Biochemist: The target is a DUF523 domain-containing protein from Gammaproteobacteria.

Target sequence: MKIKLAVSACLLGKNVRYDGKNKFFSLAEYFEESIYELIGICPEVEMGLPTPREPIQLLIQNDVLKLVQVKQQTITFNEMMQNWFENNRQRLQTCSGFILKSKSPSCGYKTTPHFRNNKIIKYGNGYFVHLLRKQYPKIAIIDEKSLKSEKKLQQFKKNLNL

Starting minibinder: MTPAEVLALSDEEKIRYMLREKKEIRRMGVEGATVEGLEEVATYLKMIFVTLDSDSERLDKLFVEAISMADDYLEEAKRR

In silico complex, binder last:
């Protein structure tokens, strides 16, 4: 019985980024295959966006997070991602933890810029992470950059068992 | 340059674009730039920034400063 971890698909080498490329990051040295099962997810593609695609961002408007296209901010994706999340709730629930790409408008963990107009007012969660934290407040989340910190890695692994 | 061409830039080319636009905005000043031109620059800089996967906090700060500068000029130009 392996521990199931959801991983941003681009980190697993899948060509799902906005430009059709990946950001492969070797996870084998952190998560032994005999113990862990890694499952690729790409909320942006799975909810219906193409590869390649126009870049998206998070805006704050009237204290509401809006997931929008950078070039045309009237094109929003909140409902599309919410629907995808609800349709995948059981799949996501089977995962003990999430290894997500830093800075991603969907997957960033405390690293996604939140814009008001053209100004960054803070770095917070990507929209998928926002939904995930609302549904599962204690679920273990780490990004690829934090894996390099032994302290953060061990805390993540400790949280997987709770 | 087109949006597709901006997104096709390498990381090094994205940095050069940002530095060039900062210099050009300063040279022209708000009086020398159009609202439409400033909107385009702010949009492209933001597109580049949200797609740039850099480990450099210094580089991130430079992009944020460039976007903020373009936005400040844009808001001033709208008041003309």
């Amino acid at each position: 019985m392996k521990i199931k971890l959801a991983v941003s698909a681009c980190l697993l080498g899948k060509n799902v980024r906005y430009d059709g490329k990946n950001k492969f990051f070797s996870l084998a040295e952190y998560f032994e295959e005999s113990i862990y099962e890694l499952i690729g997810i790409c909320p942006e593609v799975e909810m219906g966006l193409p590869t390649p695609r126009e870049p998206i961002q998070l805006l704050i408007q009237n204290d509401v997070l809006k997931l929008v296209q950078v070039k045309q901010q009237t094109i929003t994706f909140n409902e599309m991602m919410q629907n995808w999340f609800e349709n995948n709730r059981q799949r996501l629930q089977t995962c003990s933890g999430f290894i997500l790409k830093s800075k991603s408008p969907s997957c960033g963990y405390k690293t996604t810029p939140h814009f008001r107009n053209n100004k960054i007012i803070k770095y917070g969660n990507g929209y998928f992470v926002h939904l995930l934290r609302k549904q599962y407040p204690k679920i273990a989340i780490i990004d690829e950059k934090s894996l390099k910190s032994e302290k953060k890695l061990q805390q993540f692994k400790k949280n997987l068992n709770l | 340059m087109t949006p597709a061409e901006v997104l096709a830039l390498s990381d090094e080319e994205k940095i050069r674009y940002m530095l060039r636009e900062k210099k050009e905005i300063r040279r022209m000043g708000v009086e020398g730039a159009t609202v439409e031109g400033l909107e385009e620059v702010a949009t492209y800089l933001k597109m580049i920034f949200v797609t740039l996967d850099s480990d450099s906090e210094r580089l991130d700060k430079l992009f944020v400063e460039a976007i903020s500068m373009a936005d400040d000029y844009l808001e001033e130009a709208k008041r003309r």

Structural biologist: All the structures and binding outcomes here come from computation, not measurement.

Biochemist: The first step puts arginine in place of Lys46 and alanine in place of Val50, both in the binder's third helix. What happens?

Structural biologist: This is expected to be a much weaker binder, with no reliable placement on the target. Lys46 hydrogen-bonds to the target's Gln57 and Asn118, and both original residues rest against its Phe115. Bulkier arginine may fit badly, or alanine may leave a gap; the pair cannot be separated.

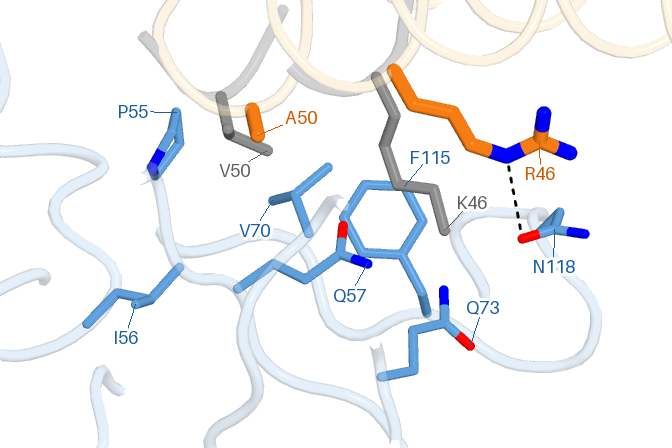
Arginine in place of Lys46 and alanine in place of Val50, with old side chains gray, new ones orange, and target residues including Gln57, Phe115 and Asn118 blue. Here and below, any dashes link polar atoms that lie close in one sampled model; the text goes by what most predictions agree on, which may be fewer bonds.

Biochemist: What about serine in place of Ala42, in the third helix, with phenylalanine in place of Asp72, in the fourth?

Structural biologist: Together they are expected to reduce affinity. Ala42 only grazes the target, whereas Asp72 forms a salt bridge with the target's Lys119. Neither replacement holds a contact. Losing that charge pair is a plausible cause, though neither swap is tested alone.

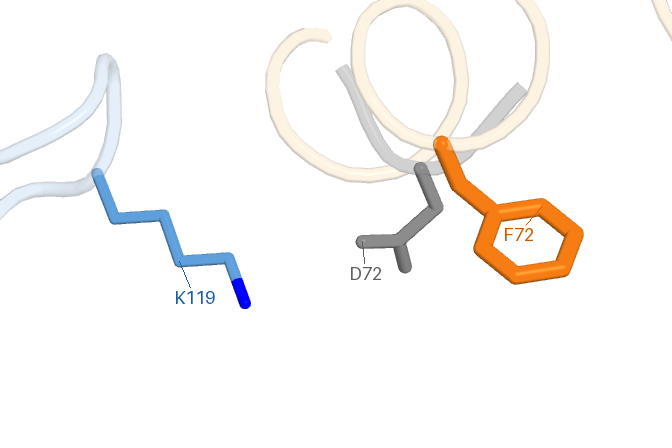
Phenylalanine in place of Asp72, with target Lys119.

Biochemist: And glutamate in place of Met47, in the third helix?

Structural biologist: That gives a better predicted binder, which becomes the current lead. Methionine lies against the target's Pro55 and Val70. Glutamate keeps the Val70 contact and adds a salt bridge to the target's Lys71, which may outweigh sitting near its negatively charged Glu54.

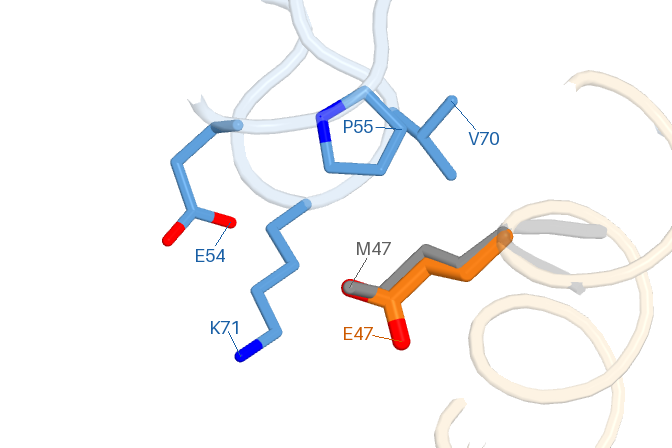
Glutamate in place of Met47, with target Glu54, Pro55, Val70 and Lys71.

Biochemist: Next comes glutamate in place of Leu7, in the first helix, with leucine in place of Ala42.

Structural biologist: The pair is expected to enhance affinity, and both carry forward into the current lead. Leu7 only brushes the target's Tyr18, while glutamate pairs with its Arg17. Leucine, longer than alanine, settles against the target's Asn118. Either could account for the gain.

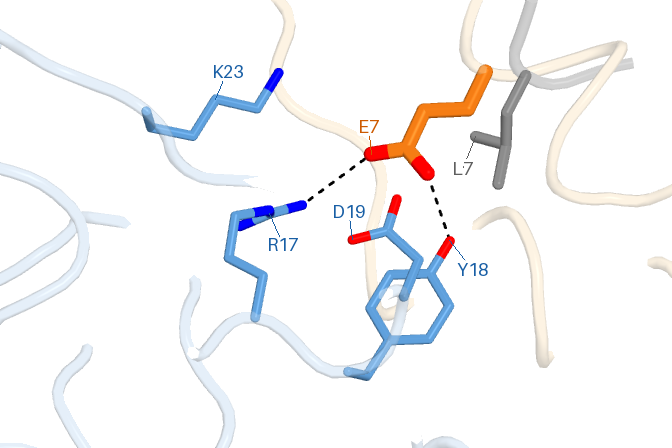
Glutamate in place of Leu7, with target Arg17 and Tyr18.

Biochemist: How does the binder fare with arginine in place of Glu7 and lysine in place of Val50?

Structural biologist: It is a far poorer predicted binder, and its position becomes uncertain. Arginine puts a positive charge where glutamate pairs with the target's Arg17. Lysine brings a charge to where valine nestles against the target's hydrophobic Val70 and Phe115. Both look unfavorable, but their effects are entangled.

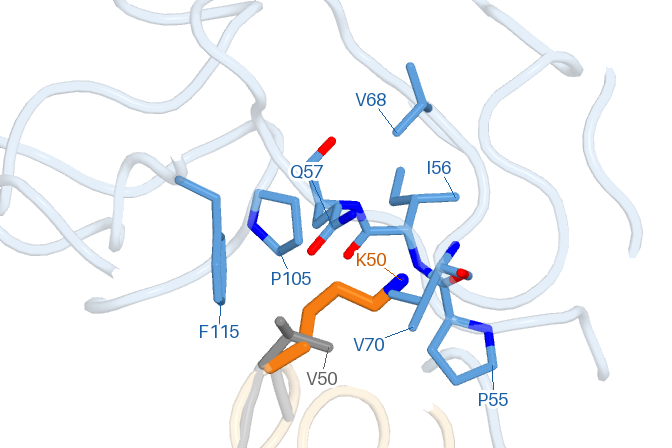
Lysine in place of Val50, laid onto the earlier pose, with target Pro55, Val70 and Phe115.

Biochemist: What does tyrosine in place of Phe49 do, in the third helix?

Structural biologist: It is expected to make a stronger binder, and this becomes the current lead. The ring still lies against the target's Lys103, Pro113 and Ile120. Packing against the target's Tyr123 gives way to a hydrogen bond, so the added hydroxyl probably suits the polar edge of this patch.

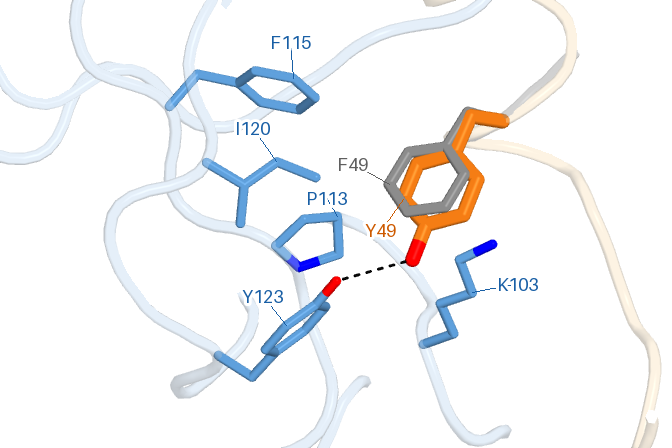
Tyrosine in place of Phe49, with target Lys103, Pro113, Ile120 and Tyr123.

Biochemist: Then aspartate in place of Tyr49, plus glutamine in place of Asp55, in the loop after the third helix?

Structural biologist: These are expected to reduce affinity sharply, and no dependable pose emerges. Aspartate substitutes a small charged group for a well-packed ring, while glutamine gives up the charge that pairs with the target's Lys145. Either loss could matter.

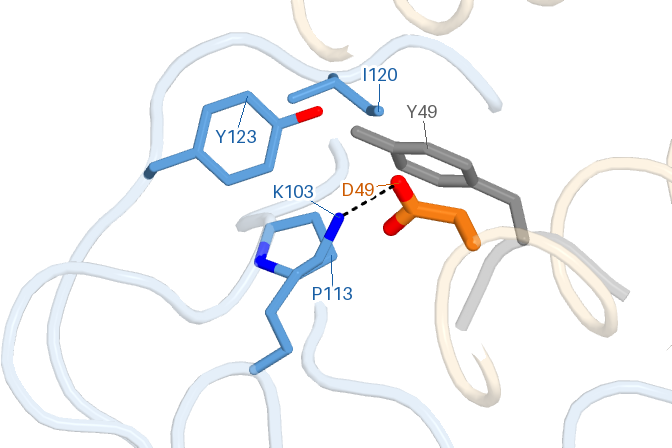
Aspartate in place of Tyr49, with target Lys103, Pro113, Ile120 and Tyr123.

Biochemist: And aspartate in place of Ser68, in the fourth helix?

Structural biologist: Predicted affinity is about unchanged, so the current lead stays. Serine's hydrogen bonds to the target's Lys119 become a salt bridge. The binder's Asp71 and Asp72 already pair with that lysine, so another acid may add little.

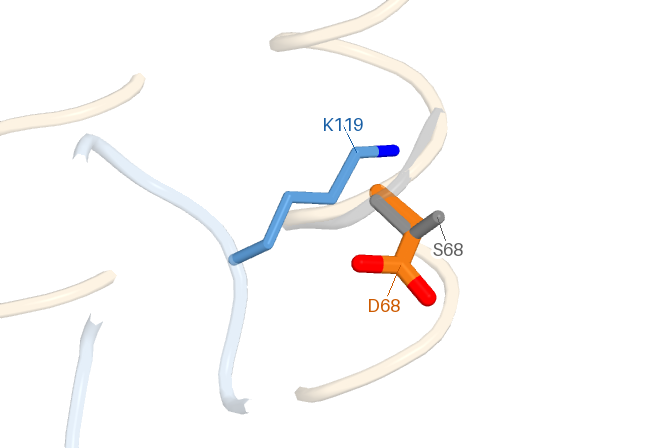
Aspartate in place of Ser68, with target Lys119.

Biochemist: What follows from valine in place of Glu7?

Structural biologist: A poorer predicted binder. Glu7 now only skims the target's Arg17 and Tyr18, while valine presses against its Tyr18 and Asp19. However, the binder's Thr51 loses its hydrogen bonds to Arg17 and Tyr18, so the new packing may come at the cost of polar contacts nearby.

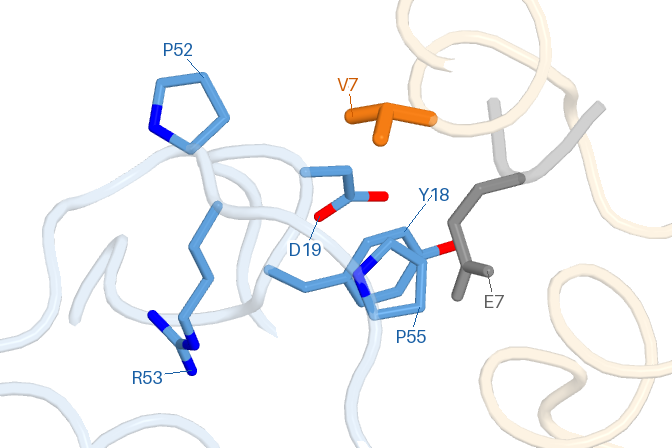
Valine in place of Glu7, the old binder laid onto the new pose, with target Tyr18 and Asp19.

Biochemist: How about leucine in place of Ile67, in the fourth helix?

Structural biologist: Affinity is expected to stay much the same, and the swap is not kept. Isoleucine just grazes the target's Asn118, and leucine is similarly loose against its Phe115, Asn118 and Ile120. These two hydrophobic side chains seem interchangeable here.

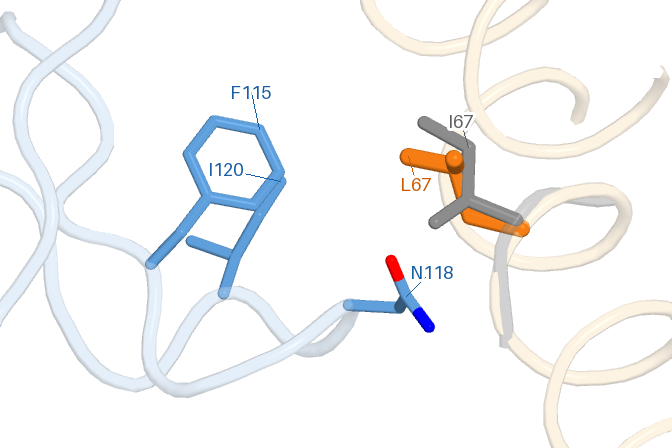
Leucine in place of Ile67, with target Phe115, Asn118 and Ile120.

Biochemist: And methionine in place of Glu47, restoring the starting residue?

Structural biologist: That is expected to be a weaker binder. Both residues lie against the target's Pro55 and Val70, and glutamate's earlier salt bridge is absent in the current lead, so local contacts don't explain the difference. Farther away, the binder's Tyr49 and Leu52 lose backbone hydrogen bonds to the target's Lys103, though other contacts form there.

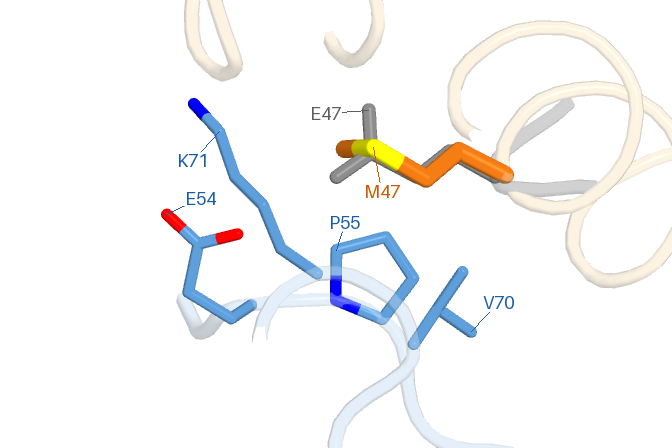
Methionine in place of Glu47, with target Glu54, Pro55, Val70 and Lys71.

Biochemist: What of glutamine in place of Ser68?

Structural biologist: It is neither a better nor a poorer predicted binder, and serine stays. Glutamine makes no lasting contact, which suggests that serine's hydrogen bonds to the target's Lys119 are dispensable.

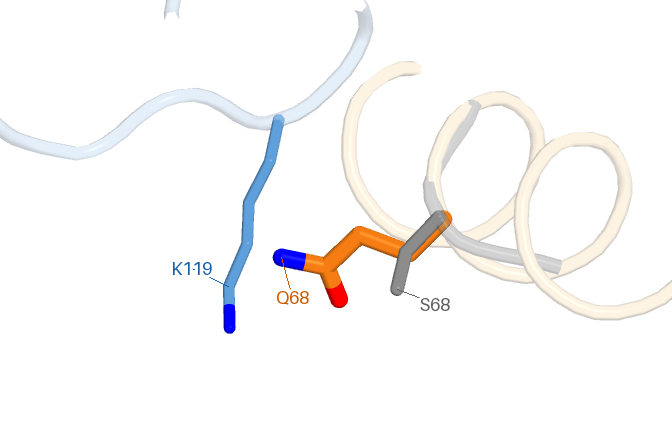
Glutamine in place of Ser68, with target Lys119.

Biochemist: And glutamine in place of Tyr49?

Structural biologist: This swap alone is expected to reduce affinity greatly. Glutamine still reaches the target's Pro113 and Ile120, but loses the hydrogen bond to its Tyr123, along with the packing and backbone hydrogen bond to its Lys103. A flexible polar chain apparently cannot fill the space as a broad ring does.

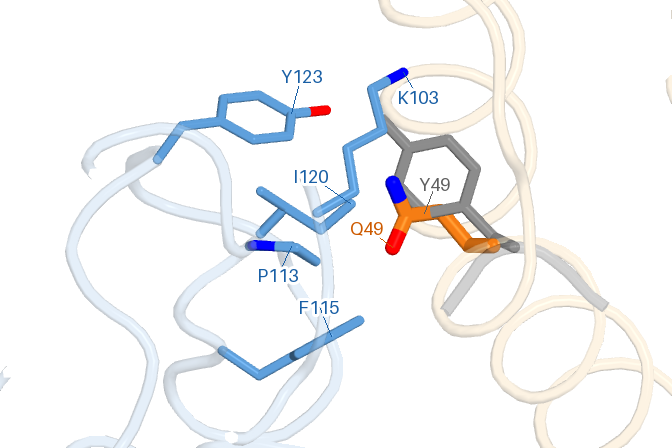
Glutamine in place of Tyr49, with target Lys103, Pro113, Ile120 and Tyr123.

Biochemist: What happens with threonine in place of Ser68?

Structural biologist: Predicted affinity holds roughly level, so the current lead stands. Threonine retains a hydroxyl but loses steady contact with the target's Lys119, another sign that this position contributes little.

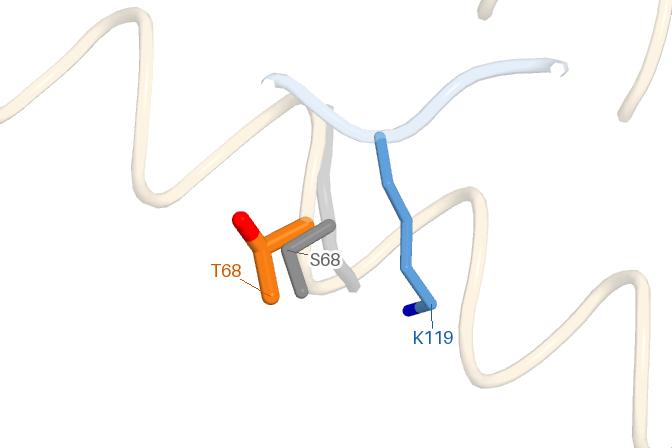
Threonine in place of Ser68, with target Lys119.

Biochemist: And glutamine in place of Ile67?

Structural biologist: The result is expected to be a much weaker binder. Unlike the loosely touching isoleucine, glutamine lies against the target's Lys119 and Ile120 and hydrogen-bonds to the latter's backbone. But the pose shifts, and the binder's Leu42 and Lys46 lose their packing on the target's Asn118 and Val70, respectively. A polar group here may disturb how the helices sit.

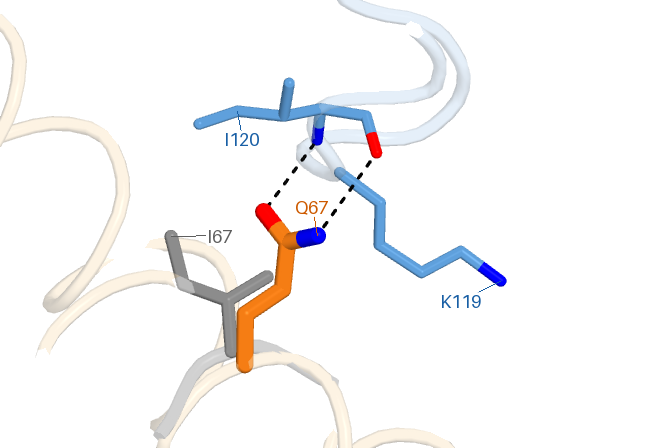
Glutamine in place of Ile67, the old binder laid onto the new pose, with target Lys119 and Ile120.

Biochemist: How about leucine in place of Tyr49, with phenylalanine in place of Asp71, in the fourth helix?

Structural biologist: That makes a far poorer predicted binder. Leucine keeps the contacts with the target's Pro113 and Ile120 but loses those with Lys103 and Tyr123. Phenylalanine lies along the target's Asn117, Asn118 and Lys119, without aspartate's hydrogen bond or salt bridge. Both swaps may contribute.

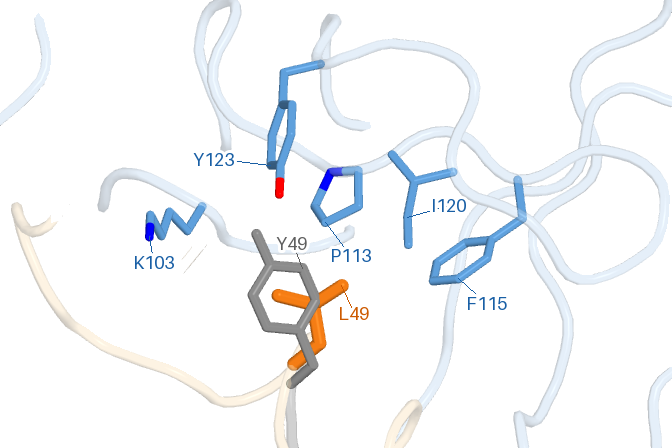
Leucine in place of Tyr49, with target Lys103, Pro113, Ile120 and Tyr123.

Biochemist: Which design comes out best overall?

Structural biologist: The one carrying Glu7, Leu42, Glu47 and Tyr49. It is expected to be a much stronger binder than the starting design, and its interface is modelled with confidence.

Final sequence: MTPAEVEALSDEEKIRYMLREKKEIRRMGVEGATVEGLEEVLTYLKEIYVTLDSDSERLDKLFVEAISMADDYLEEAKRR

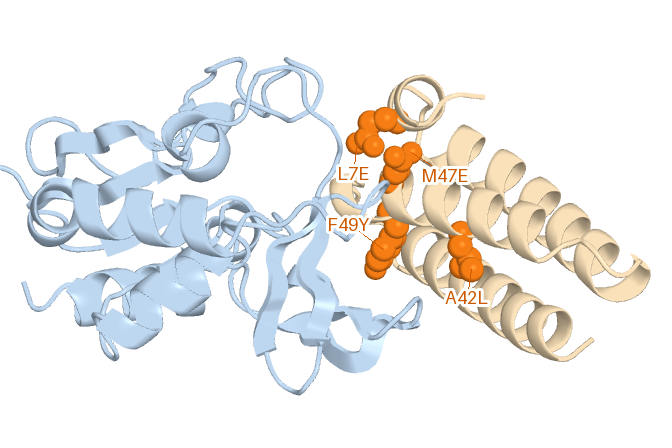
The whole final complex, with the target pale blue, the binder pale orange and the side chains that differ from the start as orange spheres.

Biochemist: So what does this target want from a binder?

Structural biologist: The predictions favor an interface centered on the binder's third helix. Position 49 wants an aromatic ring, preferably tyrosine, against the target's Lys103, Pro113 and Ile120 and within hydrogen-bonding reach of Tyr123. Glutamate is preferred to methionine at binder position 47, and to valine at 7. The binder's Lys46 and Val50, on the target's Phe115, and Leu42, on its Asn118, look worth keeping, though they change only in paired swaps.

Around that center, the favored design sets acids against the target's lysines: Asp53 with Lys23, Lys101 and Lys145, Asp55 with Lys145, and Asp71 and Asp72 with Lys119. Binder position 68 tolerates varied polar residues, while 67 suits isoleucine or leucine. The predictions argue against losing the ring at 49, putting glutamine at 67 and, less certainly, shrinking or charging Val50 or trading those acids for uncharged side chains.